Q: The target is the Big-1 domain of YeeJ, an inverse autotransporter adhesin from Escherichia coli O157:H7: HSSIKIDKDRYLSGNPIEVTVELRDENDKPVKEQKQQLNTAVSIDNVKPGVTTDWKETADGVYKATYTAYTKGSGLTAKLLMQNWNEDLHTAGFI

The starting design is an antibody Fv: VH: QVQLVQSGAEVKKPGASVKVSCKASGYTITSYAINWMRQAPGQGLEWMGWIGANNDDTTYADKFQGRVTFTLDTSISTAYMELSRLRSDDTAVYYCARFDYVGEELEDYWGQGTLVTVSS VL: DVVMTQSPLSLPVTLGQPASISCRSSQSLLYSDGYTDLHWYLQKPGQSPQLLIYLVSNRFSGVPDRFSGSGSGTDFTLKISRVEAEDVGVYYCMQIGHEPFTFGQGTKLEIK

Backbone model:
């Protein structure tokens, strides 16, 4: 069962948002080698536009990347949408 | 314990550039944006912008756009502010600072300031 | 840009007496998440600014209870109930809810 998380509930503009994605197959085994797919599968509301994030596999099936909080808002979401995966949203407020 | 330690005072001529350093300790520099402010002698504080997790991750106040560049060297935990085409009204103390909300609390850390004097 | 306007700009005060500093923003600092990102700083002579009050009315750790903040919307006040010699310096209000981050002009507090 895959997941997406962000590290805080409230961010100042300019501060990094650490995003963690865990990918698991139907047998609950880590899914490796997915860095490039995550570049297009993850979206986060109100981050700094035009900055390409670099996903790193920090453990088997565990991926981390950093986005920059930018446009103010509340109730914002992070989404993971991949061909075989639709995962829950996590919300935060940006300032 | 978190500290921001800045480089020493500088004297420059009009038209030159200055590069002020801000060395971070007690945390991983890429975990928080570094903001830059300045304060002309006898004047108030003015925000110049911030740099986030990498060198492409910058925002500059409109007044400084085109003259200021923020950079990071993560290998030595140091942020830099470079201001070019200096004028006499750029004489100021330059500060780096880190701001963070933790829940409903604000935490902040400021460097000690770097005096830059621009004179003929 | 959000313009922050402080008054007075110079504040001579007799030791032990109260002081009050006003800060007005050019637009409301109340944001959709219910927070008001207005903070007060003291810059003592020769030092970097230090945080006194965050989010309008909350004293930062170690700040004496003679300091208090209040206000809403566009109008904010910092009060010192009994001024002591160590309170000398320049007081700034700051907003960080909108870029560019902006400061008031500063209020220089002196003992007369």
């Amino acid at each position: 069962h895959s997941s997406i998380k962000i590290d805080k509930d409230r961010y100042l503009s300019g501060n990094p948002i650490e995003v963690t994605v865990e990918l698991r197959d139907e047998n609950d085994k880590p899914v490796k080698e997915q860095k490039q797919q995550l570049n297009t599968a993850v979206s986060i509301d109100n981050v700094k536009p035009g900055v390409t994030t670099d996903w790193k596999e920090t453990a088997d099936g565990v991926y981390k990347a950093t986005y920059t909080a930018y446009t103010k808002g509340s109730g914002l979401t992070a989404k993971l949408l991949m061909q075989n995966w639709n995962e829950d949203l996590h919300t935060a407020g940006f300032i | 314990q978190v500290q921001l330690v800045q480089s020493g005072a500088e004297v420059k001529k009009p038209g030159a550039s200055v590069k002020v350093s801000c060395k971070a300790s007690g945390y991983t520099i890429t975990s928080y944006a570094i903001n830059w402010m300045r304060q002309a002698p006898g004047q108030g504080l003015e925000w110049m912008g911030w740099i986030g997790a990498n060198n492409d991750d910058t925002t500059y106040a409109d007044k400084f756009q085109g003259r200021v560049t923020f950079t990071l060297d993560t290998s030595i935990s140091t942020a830099y502010m470079e201001l070019s085409r200096l004028r006499s009204d750029d004489t100021a103390v330059y500060y780096c600072a880190r701001f963070d909300y933790v829940g409903e609390e604000l935490e902040d850390y400021w460097g000690q300031g770097t005096l830059v004097t621009v004179s003929s | 840009d959000v313009v922050m306007t402080q008054s007075p700009l110079s504040l001579p005060v007799t030791l032990g007496q109260p002081a009050s500093i006003s800060c007005r923003s050019s637009q409301s600092l109340l944001y959709s998440d219910g927070y008001t990102d207005l903070h007060w700083y003291l810059q003592k002579p020769g030092q970097s600014p230090q945080l006194l009050i965050y989010l309008v009315s909350n004293r930062f750790s170690g700040v004496p209870d003679r300091f208090s903040g209040s206000g809403s919307g566009t109008d904010f006040t910092l009060k010192i109930s009994r001024v002591e010699a160590e309170d000398v310096g320049v007081y700034y209000c700051m907003q960080i809810g909108h870029e560019p981050f902006t400061f008031g002009q500063g209020t220089k507090l002196e003992i007369k």

How does it sit on the target?

A: The prediction cannot place it with any certainty. Every structure and outcome here reflects a computed picture of the interface, and none is a laboratory measurement. Numbering runs sequentially along each chain; binder residues carry VH or VL, and unprefixed residues belong to the target.

Q: What does VH D57->G, in CDR-H2, do?

A: It is predicted to improve binding and becomes the running best. The Fv now takes a defined position, with the glycine just grazing K48. With no reliable earlier pose to compare, the contacts do not explain the gain.

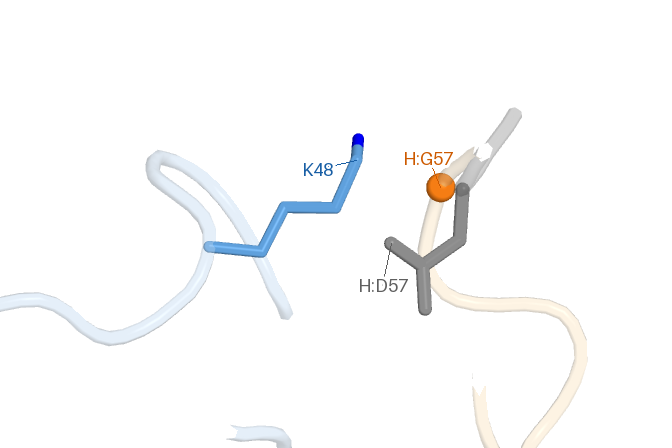
VH D57->G near K48, with the old binder laid onto the new pose, the old side chain gray, the new one orange and target residues blue. Each close-up shows one of several predicted models, with close polar atoms joined by dashes; the text follows the consensus of the predictions, so the two can differ.

Q: And VL F101->Y, in CDR-L3?

A: This mutant is superior by the score, so the replacement is kept. The phenylalanine has no consistent partner, whereas the tyrosine brushes L12. Elsewhere, VH D56 settles against K48 and VH A53 leaves P16, so the benefit may be indirect.

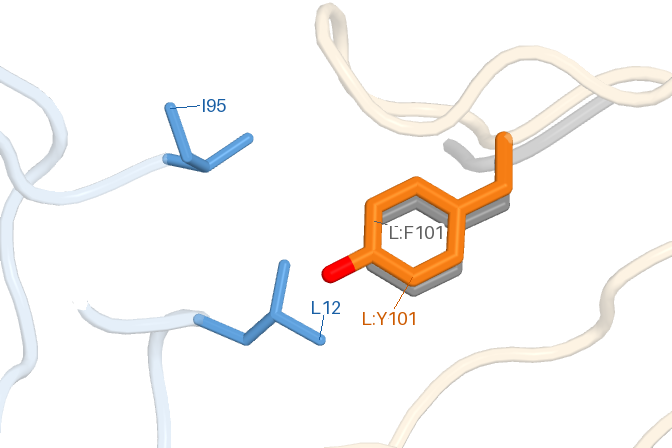
VL F101->Y, with target L12 and I95.

Q: What about VH F99->L + VH V102->E + VL Y31->M + VL I96->L?

A: Together they are predicted to improve binding, and all four carry forward. In CDR-H3, VH L99 keeps a backbone hydrogen bond to N15, and VH E102 only skims K8, as the valine does. In CDR-L1, VL M31 gives up the tyrosine's hydrogen bonds to the G73 and F94 backbones and its packing with S74 and I95, and merely brushes R10. VL L96 still rests on L12 and adds a backbone hydrogen bond to K72. New bonds also join VH D100 to the L12 backbone and VL E99 to S13. No single replacement can take the credit.

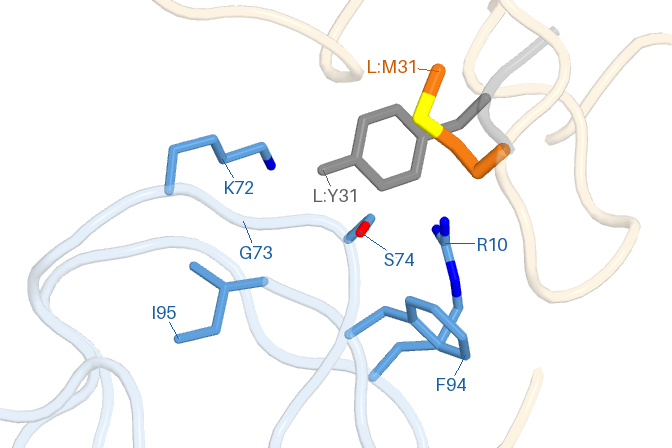
VL Y31->M, with target R10, G73, S74, F94 and I95.

Q: How does VH L99->S fare?

A: The score is about level, and leucine stays. Serine makes the same backbone hydrogen bond to N15, which suggests that a large side chain is unnecessary here.

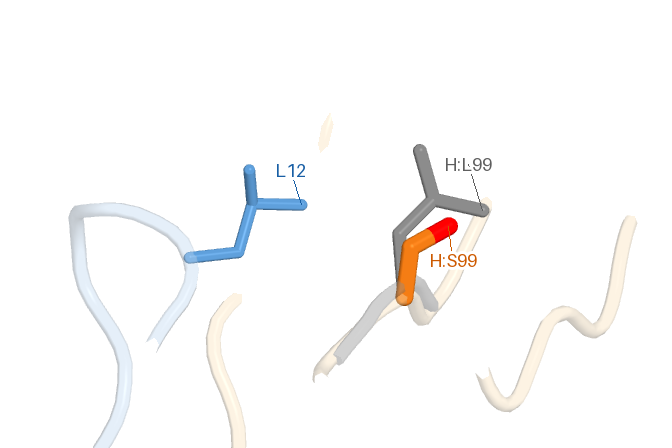
VH L99->S, with target L12.

Q: And its neighbor, VH D100->F?

A: That is predicted to impair binding. The aspartate forms a salt bridge with K8 and hydrogen bonds to N15 and the L12 backbone. Phenylalanine only lies against K8 and N15, and the flanking VH L99 and VH Y101 lose their backbone bonds to the target. A ring apparently cannot stand in for this polar network, even though VH E102 picks up a salt bridge with K8.

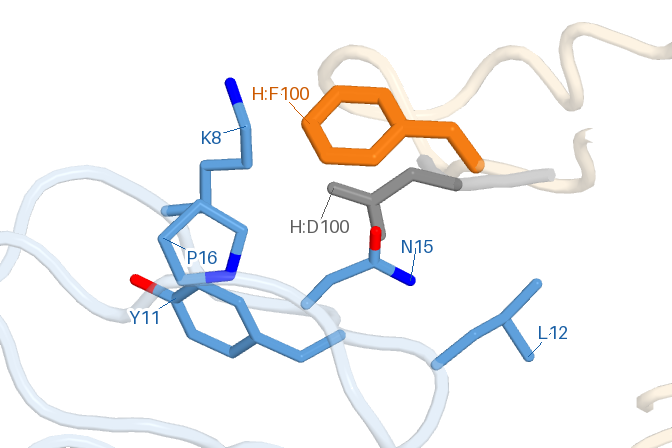
VH D100->F, with target K8, L12 and N15.

Q: What happens with VH A33->N, in CDR-H1?

A: Predicted binding hardly changes, so alanine remains. Both residues sit against G14 and bond to N15 through their backbone. Asparagine adds packing with N15 and a hydrogen bond to the S13 backbone, perhaps only repaying the cost of taking its amide out of water.

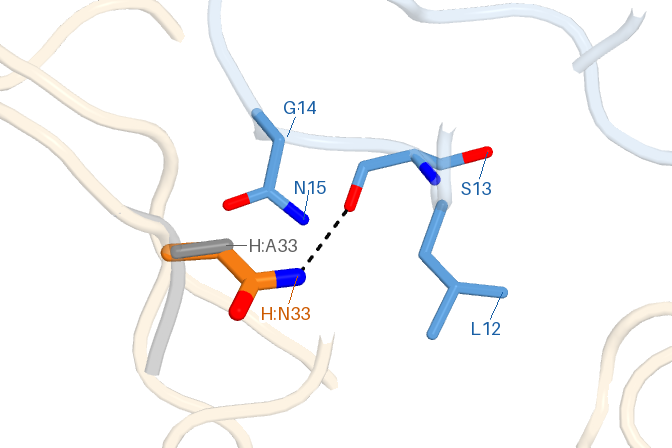
VH A33->N, with target S13, G14 and N15.

Q: What about VH L99->V?

A: Valine is inferior by the score. It keeps the backbone bond to N15 and packs against L12, but VL L96 loses its bond to K72. Since both leucine and serine are tolerated, the trouble may be valine's branching next to the backbone.

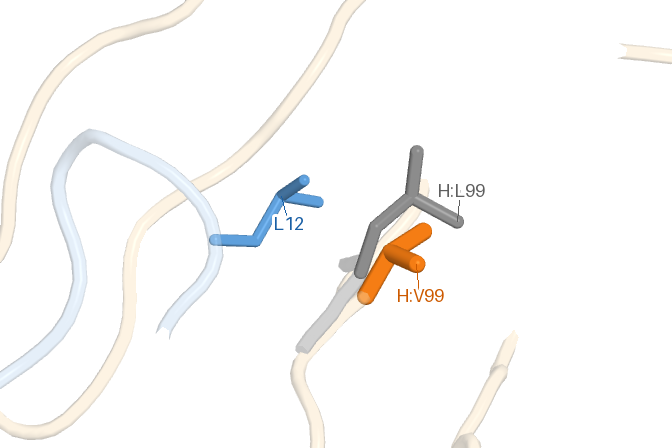
VH L99->V, with target L12.

Q: And VH T58->G, in CDR-H2?

A: It roughly ties with the running best and is not kept. The threonine's backbone hydrogen bond to Y70 disappears, while VH D56 trades its T68 contacts for a backbone bond to K48. The loop seems to have comparable alternative arrangements.

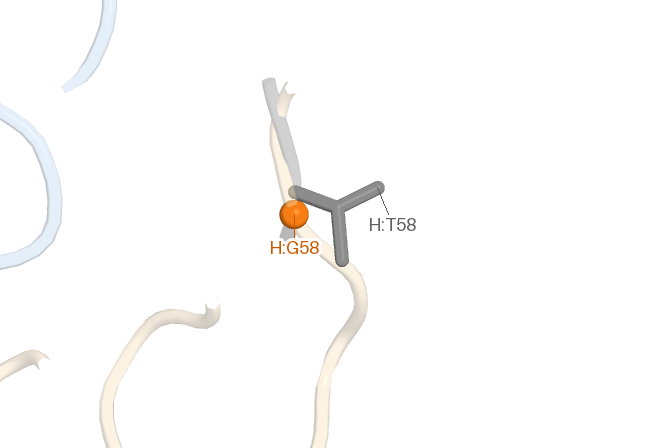
VH T58->G, with no target residue close enough to draw.

Q: How does VL M31->D do?

A: It makes little difference to the score, and methionine stays. In place of a light touch on R10, aspartate forms salt bridges with R10 and K72 and lies against F94. However, the bonds from VL L96 to K72 and VL E99 to S13 are lost, which may offset the charge pairing.

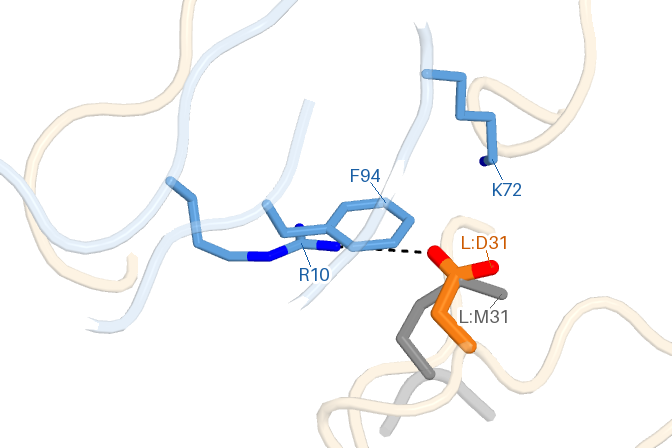
VL M31->D, with target R10, K72 and F94.

Q: What does VH D56->Q do?

A: Predicted binding is much the same, leaving the running best in place. Aspartate has a salt bridge with K48 and a hydrogen bond to T68; glutamine loses both and rests against V51 and T68. That salt bridge therefore looks replaceable.

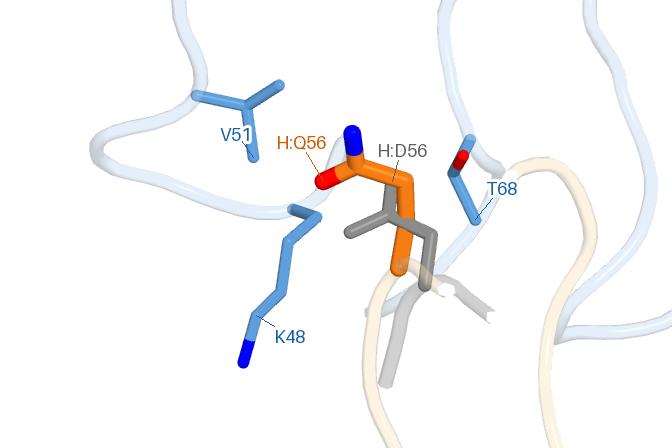
VH D56->Q, with target K48, V51 and T68.

Q: And VL Y101->D?

A: The two designs score about alike, so tyrosine stays. Its glancing contacts with L12, S13 and K72 give way to a salt bridge with K72. Hydrogen bonds from VH Y101 to R10 and VL E99 to S13 vanish, possibly cancelling the gain.

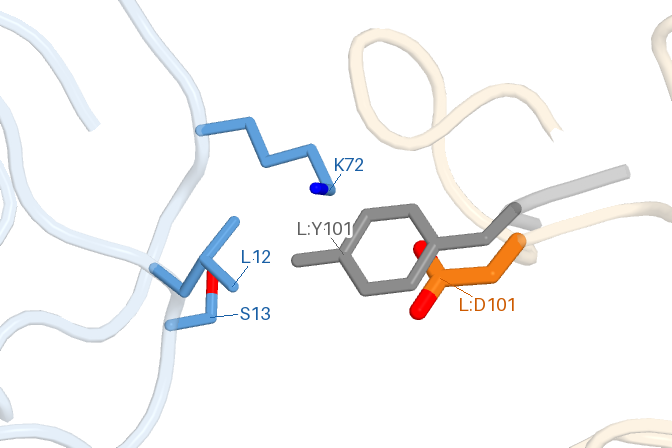
VL Y101->D, with target L12, S13 and K72.

Q: What about VH A33->N + VH D56->K + VH L106->D + VL L55->D?

A: This mutant is predicted to impair binding severely, and it can no longer be placed reliably. In the running best, VH D56 pairs with K48, while VH L106 and VL L55 lightly touch L12 and R10, respectively. Lysine could repel K48, and exchanging two leucines for charges could disturb loop packing. VH A33->N is neutral alone, but the blame within this combination cannot be assigned.

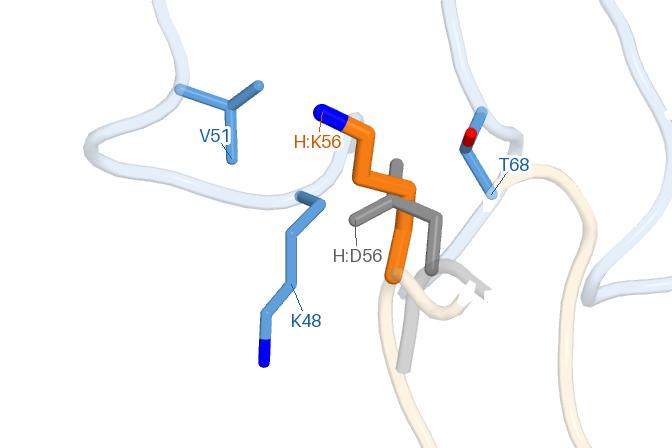
VH D56->K, with target K48, V51 and T68.

Q: How does VH D56->Y fare?

A: It is on a par with the running best, which stands. Tyrosine forfeits the K48 salt bridge but spreads over V51, Y67 and T68 and hydrogen bonds to the T66 backbone. As with glutamine, packing seems to compensate for the lost charge.

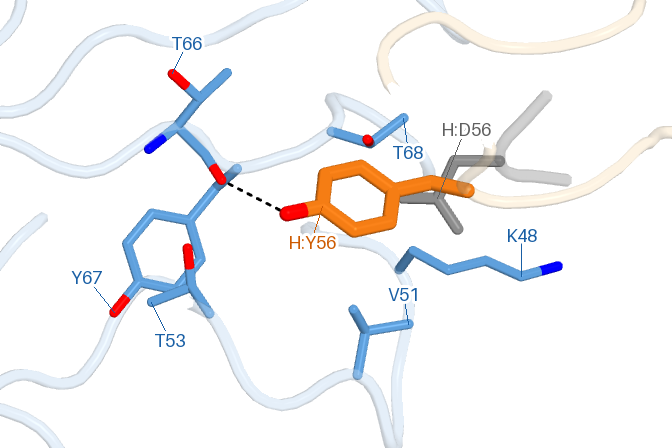
VH D56->Y, with target K48, V51, T66, Y67 and T68.

Q: And VH G57->D?

A: Restoring the starting residue is predicted to improve binding, and this becomes the running best. Glycine only skims K48 and Y70, whereas aspartate packs against T68 and hydrogen bonds to it, taking over from VH D56. VH W50 also reaches T68. Since the opposite replacement helps in the starting design, the value of this aspartate probably depends on the replacements made in between.

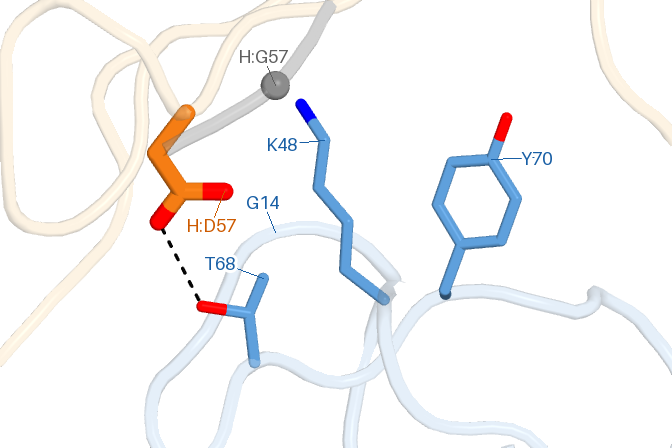
VH G57->D, with target G14, K48, T68 and Y70.

Q: What happens with VH D100->N?

A: By the score, it is inferior. Asparagine preserves the hydrogen bonds to N15 and the L12 backbone but cannot form the K8 salt bridge. VH Y101 also loses its backbone bond to K8, and VL D33 its salt bridge with R10. Taken with the phenylalanine mutant, this suggests that the negative charge itself matters.

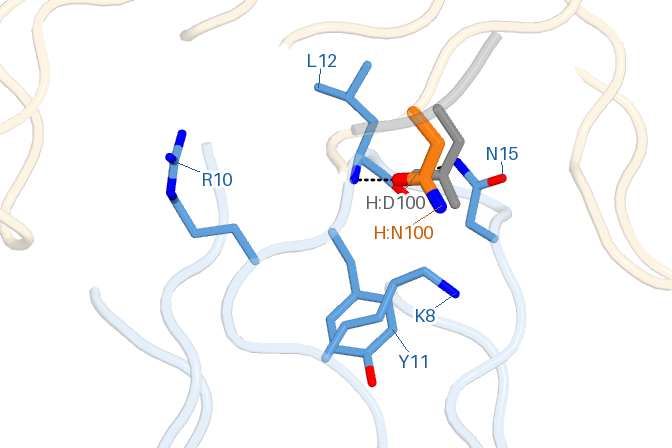
VH D100->N, with target K8, R10, L12 and N15.

Q: What about VH D108->S + VL Y35->L + VL F60->Y + VL H98->Y?

A: The combination is probably inferior by the score and is set aside. VL L35 lies against R10 as the tyrosine does, VL Y98 loses the histidine's faint contact with K72, and the other two positions have no lasting target contact before or after. VL L96 loses its backbone bond to K72, but no individual cause is isolated.

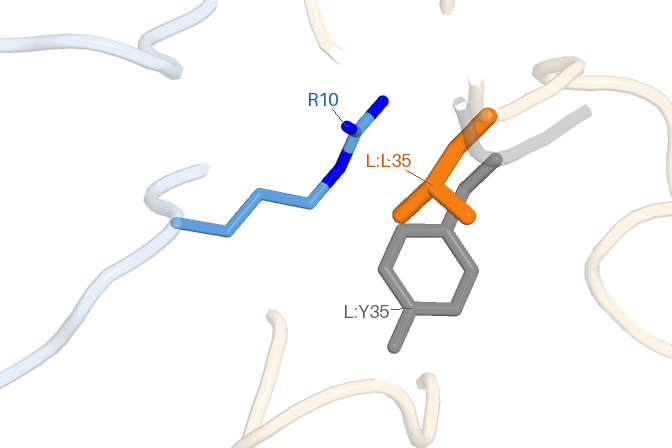
VL Y35->L, with target R10.

Q: And VH T30->V, in CDR-H1?

A: It is predicted to impair binding. Threonine only grazes P16, and valine has no regular partner, so the local contacts explain little. Farther off, VH W50 and VH D57 both let go of T68, suggesting that removing the hydroxyl shifts the neighboring CDR-H2.

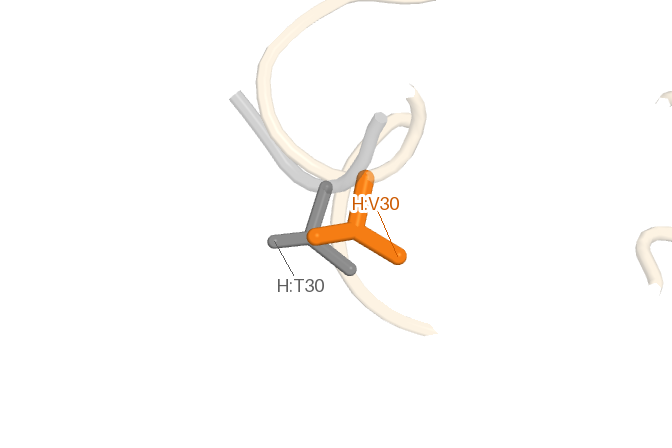
VH T30->V, with no target residue close enough to draw.

Q: Which design is best overall?

A: It is the one carrying VH F99->L + VH V102->E + VL Y31->M + VL I96->L + VL F101->Y: VH: QVQLVQSGAEVKKPGASVKVSCKASGYTITSYAINWMRQAPGQGLEWMGWIGANNDDTTYADKFQGRVTFTLDTSISTAYMELSRLRSDDTAVYYCARLDYEGEELEDYWGQGTLVTVSS VL: DVVMTQSPLSLPVTLGQPASISCRSSQSLLMSDGYTDLHWYLQKPGQSPQLLIYLVSNRFSGVPDRFSGSGSGTDFTLKISRVEAEDVGVYYCMQLGHEPYTFGQGTKLEIK

It is far superior to the start by the score, and its modelled interface is moderately confident.

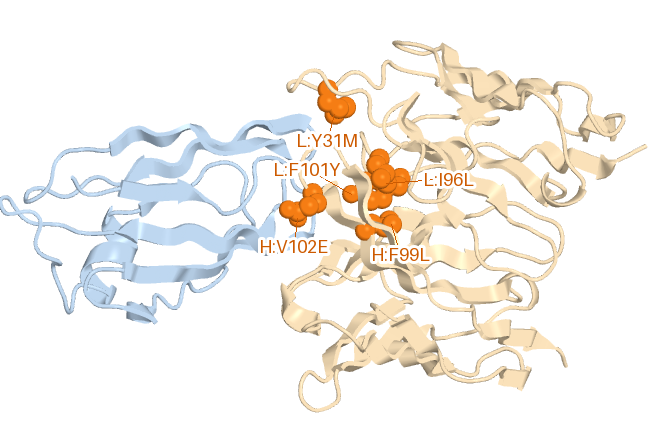
The whole final complex, with the target pale blue, the binder pale orange and side chains that differ from the start as orange spheres.

Q: What does this target want from a binder?

A: The predictions favor acidic side chains facing its basic residues. The clearest case is VH D100, which pairs with K8 while bonding to N15 and the L12 backbone. VL D33 and VL D37 pair with R10, and the latter also with K72, though neither is varied here. Around L12, the favored design places leucines and tyrosines: VH L99, VH Y101, VL L96 and VL Y101. Small VH A33 suffices against G14 and N15, the broad ring of VH W50 covers S13, G14, T68 and Y70, and in this setting VH D57 supplies a hydrogen bond to T68.

The predictions disfavor removing the charge of VH D100, putting valine at VH 99 or VH 30, and combining lysine at VH 56 with aspartates at VH 106 and VL 55. VH 56 tolerates glutamine or tyrosine, and extra salt bridges from VL 31 or VL 101 bring no net predicted gain, so a new contact is best judged together with those it displaces.